Mutating a minibinder against the glucose-specific PTS EIIA component

The target was the PTS system glucose-specific EIIA component from Pasteurellaceae.

Target sequence: MSDKNFIMPMSGELLSLEQVPDSNFSQKLLGDGFAVRLSGEVVVSPFSGVVIAAFPTGHAFIIRREDGLEVLIHIGLNSAGKADAFRMQINKYDEVKQGDVLVYVDTNKLSDQQEDLISPIVFANPDIKISLHKLNQAVMVGDDSAVTLD

Starting minibinder sequence: QRERENWSADDVEIVDYAFDRMLAAGRANKDYLRRFKKNLERALKAEEEKENPDEEVIKALKELIKKAEAAQ

Predicted complex (target, then binder):
Amino acid sequence: MSDKNFIMPMSGELLSLEQVPDSNFSQKLLGDGFAVRLSGEVVVSPFSGVVIAAFPTGHAFIIRREDGLEVLIHIGLNSAGKADAFRMQINKYDEVKQGDVLVYVDTNKLSDQQEDLISPIVFANPDIKISLHKLNQAVMVGDDSAVTLD
Amino acid sequence: QRERENWSADDVEIVDYAFDRMLAAGRANKDYLRRFKKNLERALKAEEEKENPDEEVIKALKELIKKAEAAQ
């Protein structure tokens, strides 16, 4: 029942927030965090908790961990109108365990432009410290060593 | 290098949610509010200038701008 370390919610290239071409994310107005340029077709919960938001398109989720940590996972940019790219596996208020699938993504239907695949992962928690150990490297969904939360 | 082009009503809701969290955490200082409002005003202008503007997005952005102003 206990979670391991934070796991990567998706596969792709690990990026810092300043590399996100959206001022709301890059200026940390939506929280500190990181991003992944998505290259896989599955997005999972990075920790056990409750889905407190699951947007109808399937492009964004908010997961709350038992201790109050909340993560916003925003899959791709300009993706809110592309519901046919997403196949949601959970509903709002579902309990999820670390590694449970939130959504399957068809990246071909999402975009043919690499910048649109950039997917911010942010936390609106004032005390969190985020370390990126594989910045600008490829990471796999489930990787428990690429990002640490302190 | 392009800036995010389009906002949906869901995107405004996501930004609204994050703003509430920043307010609750005491992280919405004067500089934050200035930048937050500037980004919202840019998004609003861009939507209003579209050939077929989305009135729900416009309404949501205006309400969020008012909310940010009230927090000052």

All structures and binding effects described here were predicted by computation, and none was measured in a laboratory.

The first variant, carrying R4G and E5S, ranked worse than the starting design, which remained the parent. Binder loop residue Arg4 had formed a salt bridge with target Asp22, packed against Asn78 and made a backbone hydrogen bond to Pro21, while binder Glu5 had only grazed Asn78. Neither replacement kept a steady contact. Losing the arginine anchor was the likelier cause, although the mutations were not tested separately.

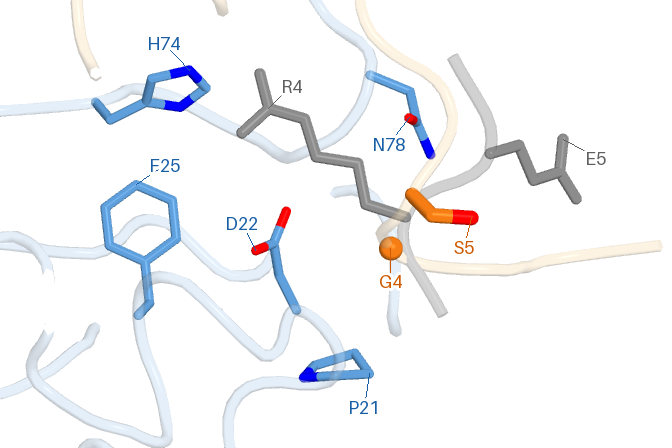
R4G and E5S near target Pro21, Asp22 and Asn78, with old side chains in gray, new ones in orange and target residues in blue. Each close-up shows one of several predicted models, with close polar atoms joined by dashes; the description keeps to bonds found in a majority of the models.

The calculation disfavored Q1K with R21D, and both were dropped. The binder's first residue hardly touched the target as either glutamine or lysine. In helix 1, binder Arg21 had formed a salt bridge with target Glu70. Aspartate still packed on target Ala124 but put a negative charge beside that glutamate, probably turning attraction into repulsion.

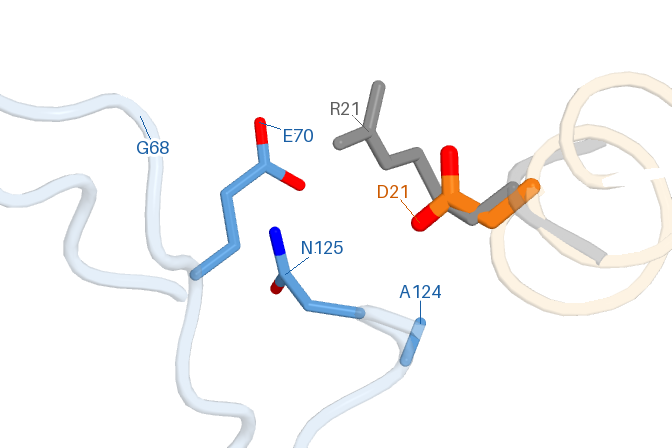
R21D near target Glu70 and Ala124.

R35K left the ranking about the same and was not kept. In binder helix 2, lysine packed on target Leu29 as arginine had, but lost the hydrogen bond to the backbone of Gln27. Binder Asn39 meanwhile gained one to target Asn24. The arginine's bond appeared dispensable or easily offset.

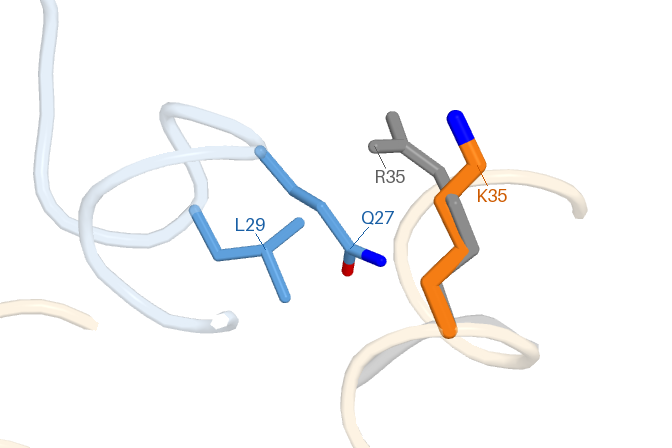
R35K beside target Gln27 and Leu29.

A25F outperformed the parent in silico. Ala25, in binder helix 1, had reached only target Pro126, whereas phenylalanine packed along Ala124, Asn125 and Pro126. Its broad ring plausibly covered loop surface that a methyl group had left exposed. Some contacts elsewhere were lost, but binder Met22 now packed on target Ala124, and binder Arg27 gained a salt bridge with target Asp32 and a hydrogen bond to the Ala124 backbone. This variant became the parent.

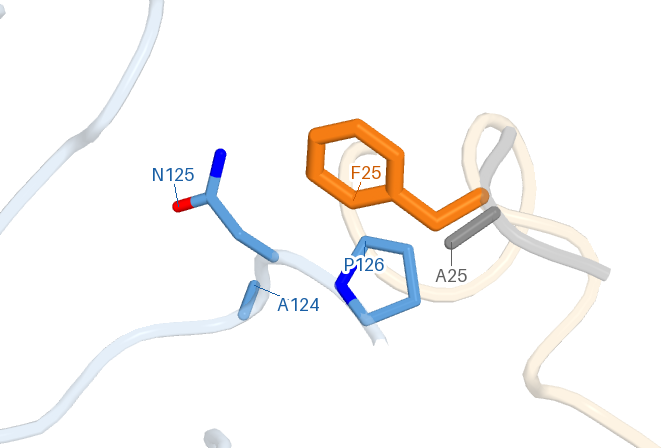
A25F beside target Ala124, Asn125 and Pro126.

R27K was expected to hurt binding and was discarded. From a binder loop, Arg27 had paired with target Asp32, hydrogen-bonded to the backbone of Ala124 and Asn125, and packed on Pro126. Lysine retained only the packing. Arginine's guanidinium group can donate hydrogen bonds in several directions at once, so its shape probably mattered here as well as its charge.

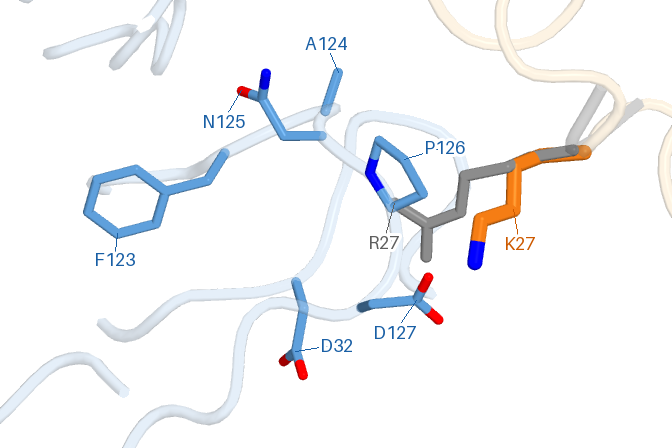
R27K with target Asp32, Ala124, Asn125 and Pro126.

Together, V15A and Y17W ranked better than the parent. Both lay in binder helix 1. Tyr17 had packed on target Ile62 and hydrogen-bonded to Glu70. Tryptophan preserved both interactions and extended the packing to Glu70, Leu72 and Ala124, while shortening binder Val15 to alanine nearly removed its contact with target Leu30. The indole ring, which combines a large nonpolar face with a hydrogen bond donor, seemed well suited to this mixed surface, but its contribution was not isolated. Both mutations joined A25F in the new parent.

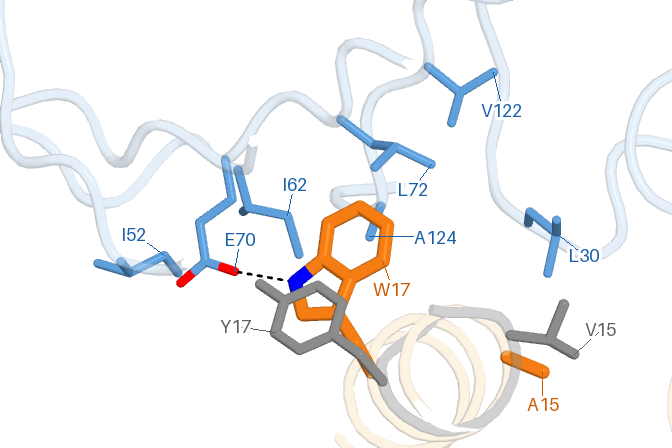
Y17W and V15A with target Leu30, Ile62, Glu70, Leu72 and Ala124.

D10S made no appreciable difference, so the parent stayed. Asp10, in binder helix 1, had packed on target Phe55 and His59. Serine kept the Phe55 contact and hydrogen-bonded to His59 instead, apparently an even trade that required no negative charge.

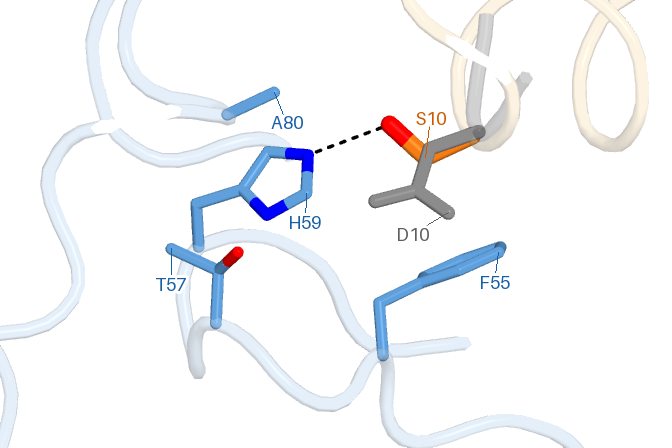
D10S near target Phe55 and His59.

A variant with E3D and S8T ranked level with the parent and was set aside. At binder loop position 3, aspartate gave up glutamate's packing on target Ser23 but preserved the hydrogen bonds to its side chain and backbone. It also remained near the like-charged target Asp22. Binder Ser8 had just brushed target Ala80, and threonine packed against it without evident benefit to the pair.

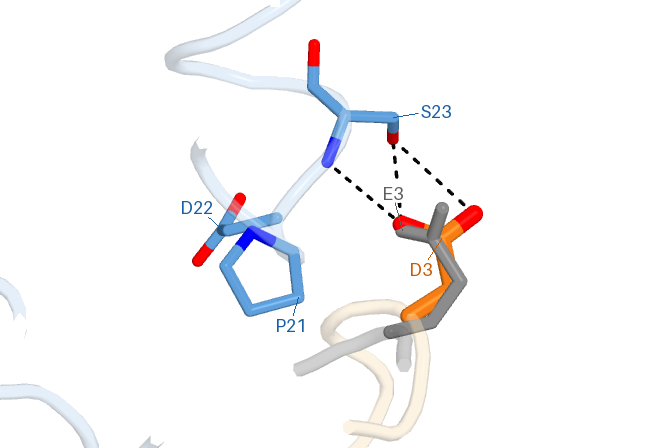
E3D beside target Asp22 and Ser23.

E3T combined with R21S underperformed in silico and was rejected. Threonine at binder position 3 removed the like-charge pairing with target Asp22 and still hydrogen-bonded to Ser23, but lost both the packing and the bond to its backbone. Binder Ser21 gained a hydrogen bond to the backbone of target Ala124 while giving up the salt bridge to Glu70. Either mutation could have caused the decline.

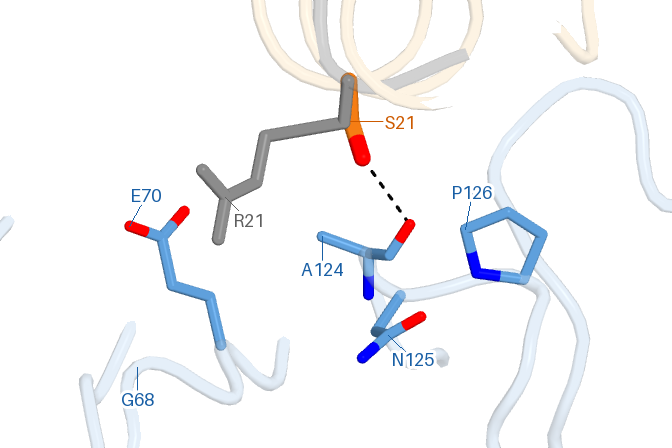
R21S near target Glu70 and Ala124.

The calculation was indifferent to D10S paired with R35K, and neither was adopted. Binder Ser10 again exchanged packing on target His59 for a hydrogen bond. In this parent, binder Arg35 only packed on target Leu29, a role that lysine's similarly long hydrocarbon stem could fill.

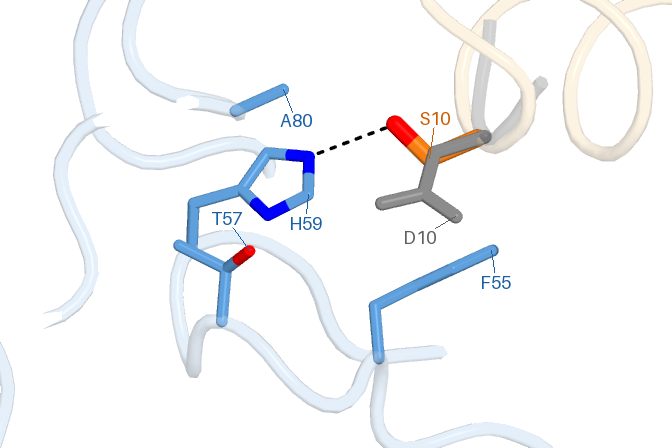
D10S with target Phe55, Thr57 and His59.

Combining E3D with D10S gave essentially the parent's ranking, and the parent was retained. Binder Asp3 kept the hydrogen bonds to target Ser23, this time without lying close to Asp22, and binder Ser10 bonded to target His59. Relieving the like-charge contact brought no visible gain, suggesting that it had cost little.

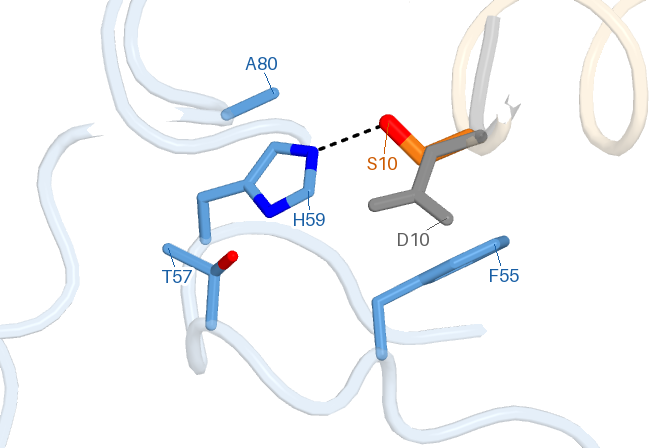
D10S beside target Phe55, His59 and Ala80.

E3D with Y32D ranked far worse and was not carried forward. Tyr32, in binder helix 2, had packed on target Leu29 and hydrogen-bonded to its backbone. Aspartate still touched the leucine but lost the bond, setting a charge against a nonpolar side chain. Binder Asp3 also lost its packing on target Ser23 and its bond to that backbone, and binder Asn39 lost contacts with target Ser23 and Asn24. Because E3D had been tolerated in other pairs, Y32D was the likelier source of the large drop.

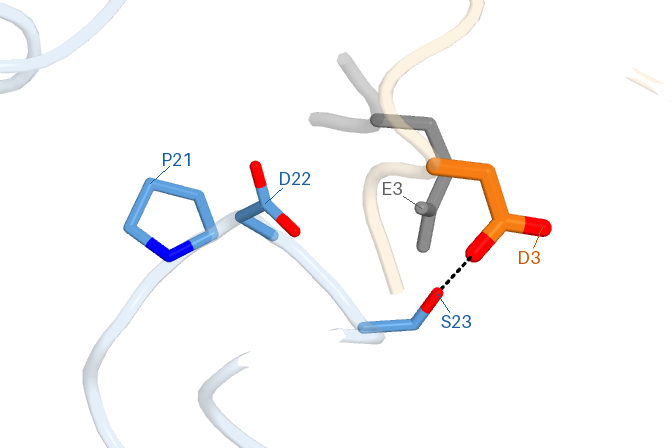
E3D with target Pro21, Asp22 and Ser23.

On its own, R21I was disfavored by the calculation, so binder Arg21 stayed. Isoleucine maintained the packing on target Ala124 but could not form the salt bridge with Glu70, and binder Phe25 lost its contact with target Asn125. Aspartate, serine and isoleucine at this position had all kept the Ala124 contact and lost the ion pair in variants that ranked worse. That pattern pointed to the positive charge as the valuable feature.

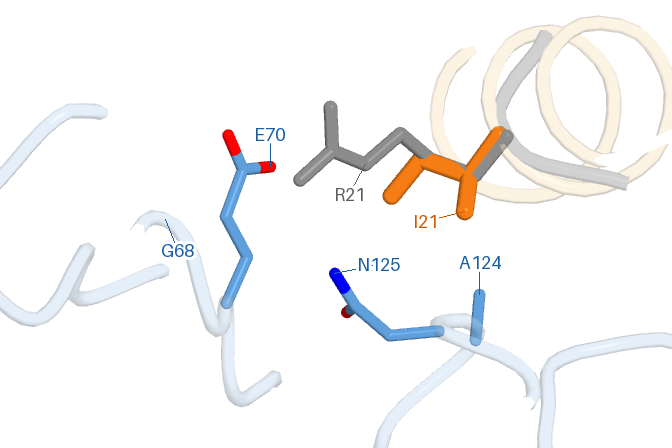
R21I beside target Glu70, Ala124 and Asn125.

S8E underperformed the parent in silico and was dropped. Glutamate at this binder loop position packed on target Ala80, which serine had scarcely reached, while binder Asn39 lost its packing on target Asn24. The contacts did not clearly explain the result. Since threonine had touched Ala80 in a neutral variant, glutamate's charge or length may have been the difficulty.

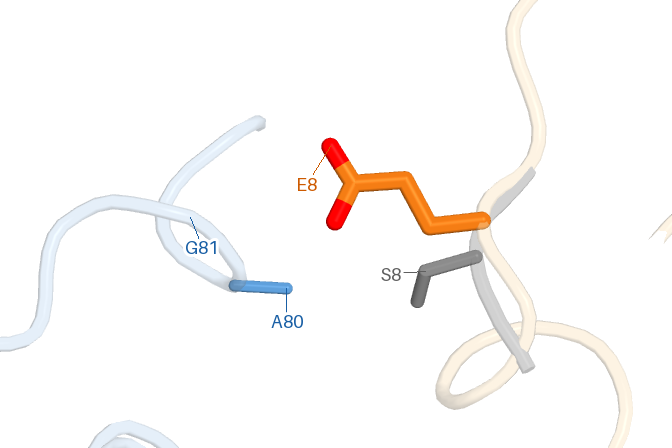
S8E near target Ala80 and Gly81.

The mutation Y32R was expected to hurt, and the parent was unchanged. Binder Arg32 found a hydrogen bond to the backbone of target Lys28, but lost tyrosine's packing and backbone bond at Leu29. As with aspartate, a charged side chain seemed a poor substitute for a ring that could lie against the leucine while presenting a hydroxyl to the backbone.

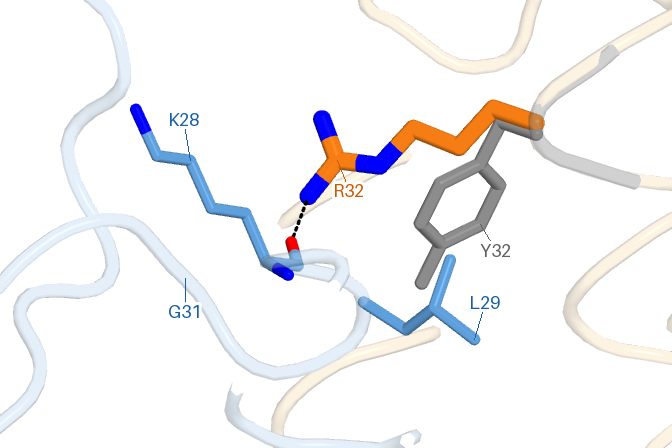
Y32R with target Lys28, Leu29 and Gly31.

R35K alone, now in the parent containing Trp17 and Phe25, again ranked about the same and was not retained. Either binder side chain packed on target Leu29, suggesting that the guanidinium group had no special role here.

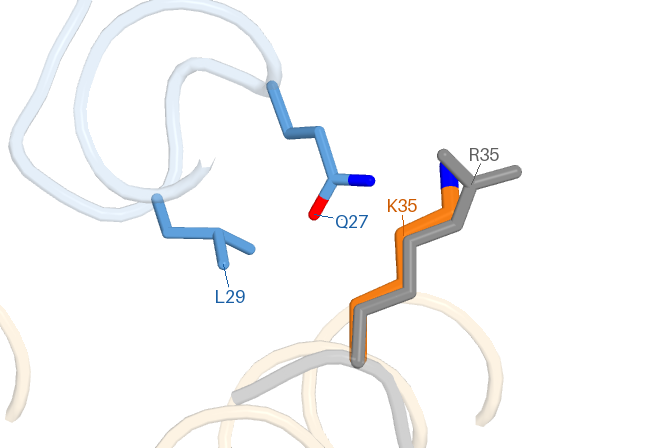
R35K near target Gln27 and Leu29.

M22Y together with R35K was expected neither to help nor to hurt, and both were left out. Met22, in binder helix 1, had made only marginal contact with target Ala124. Tyrosine packed on target Gly31 and hydrogen-bonded to the Lys28 backbone, while binder Lys35 stayed against target Leu29. The added contacts brought no net gain, perhaps because burying a hydroxyl also costs its bonds to water.

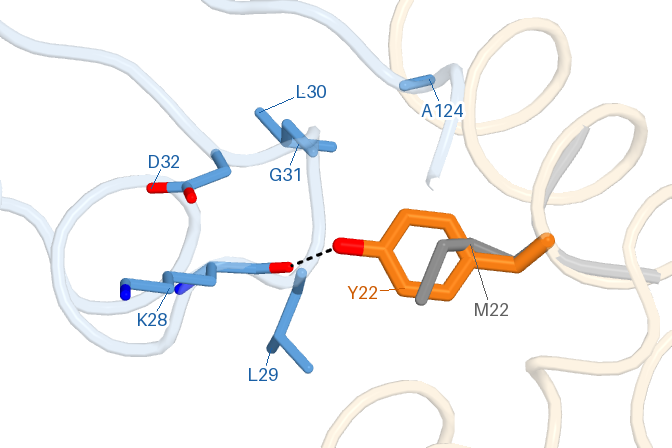
M22Y with target Lys28, Gly31 and Ala124.

The calculation strongly disfavored E3D with A18E, and the parent was kept. Binder Asp3 reproduced all of glutamate's contacts. In binder helix 1, Ala18 had packed on target Leu30, and glutamate occupied the same site. Forcing a larger, charged group against that leucine probably accounted for the large decline, although A18E was never tested alone.

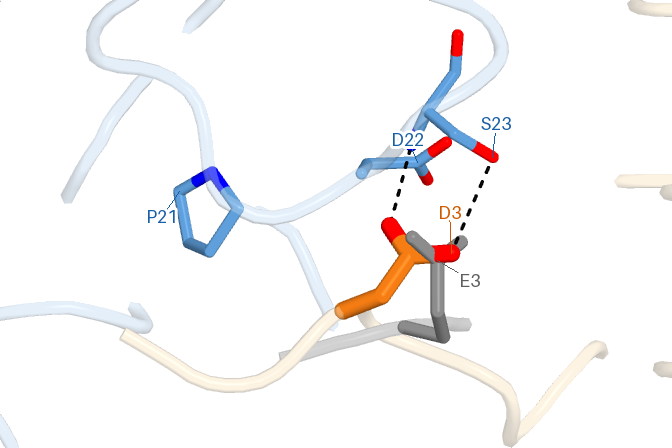
E3D near target Pro21, Asp22 and Ser23.

The best design overall carried V15A, Y17W and A25F. It ranked far better than the starting design, and its interface was predicted with confidence.

Final minibinder sequence: QRERENWSADDVEIADWAFDRMLAFGRANKDYLRRFKKNLERALKAEEEKENPDEEVIKALKELIKKAEAAQ

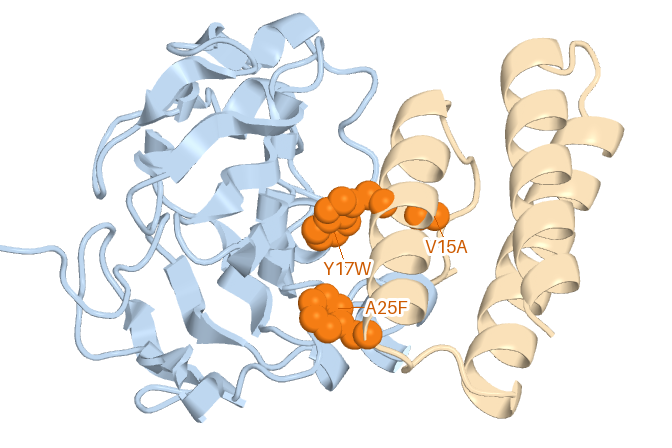
The whole final complex, with the target in pale blue, the binder in pale orange and side chains that differ from the start as orange spheres.

Against this target, the predictions favored large aromatic side chains at selected sites on binder helix 1: phenylalanine at 25 against the target loop around Pro126, and tryptophan at 17, introduced alongside Ala15, across target Ile62, Glu70, Leu72 and Ala124. Binder Glu13 and Ile14 packed on target Phe55 but were never varied. The calculations also preferred arginine at binder position 21 opposite target Glu70, arginine over lysine at 27 beside the Pro126 loop, and tyrosine at 32 on target Leu29. With less certainty, since the evidence came from paired mutations, they favored Arg4 opposite target Asp22 and a small nonpolar residue at 18 against target Leu30.

The predictions tolerated either acidic residue at binder position 3, serine or threonine at 8, aspartate or serine at 10, methionine or tyrosine at 22, and arginine or lysine at 35. They argued against removing the arginine anchors, placing glutamate at 8 and, above all, introducing acidic side chains at 18 or 32, where the binder met the target's leucines.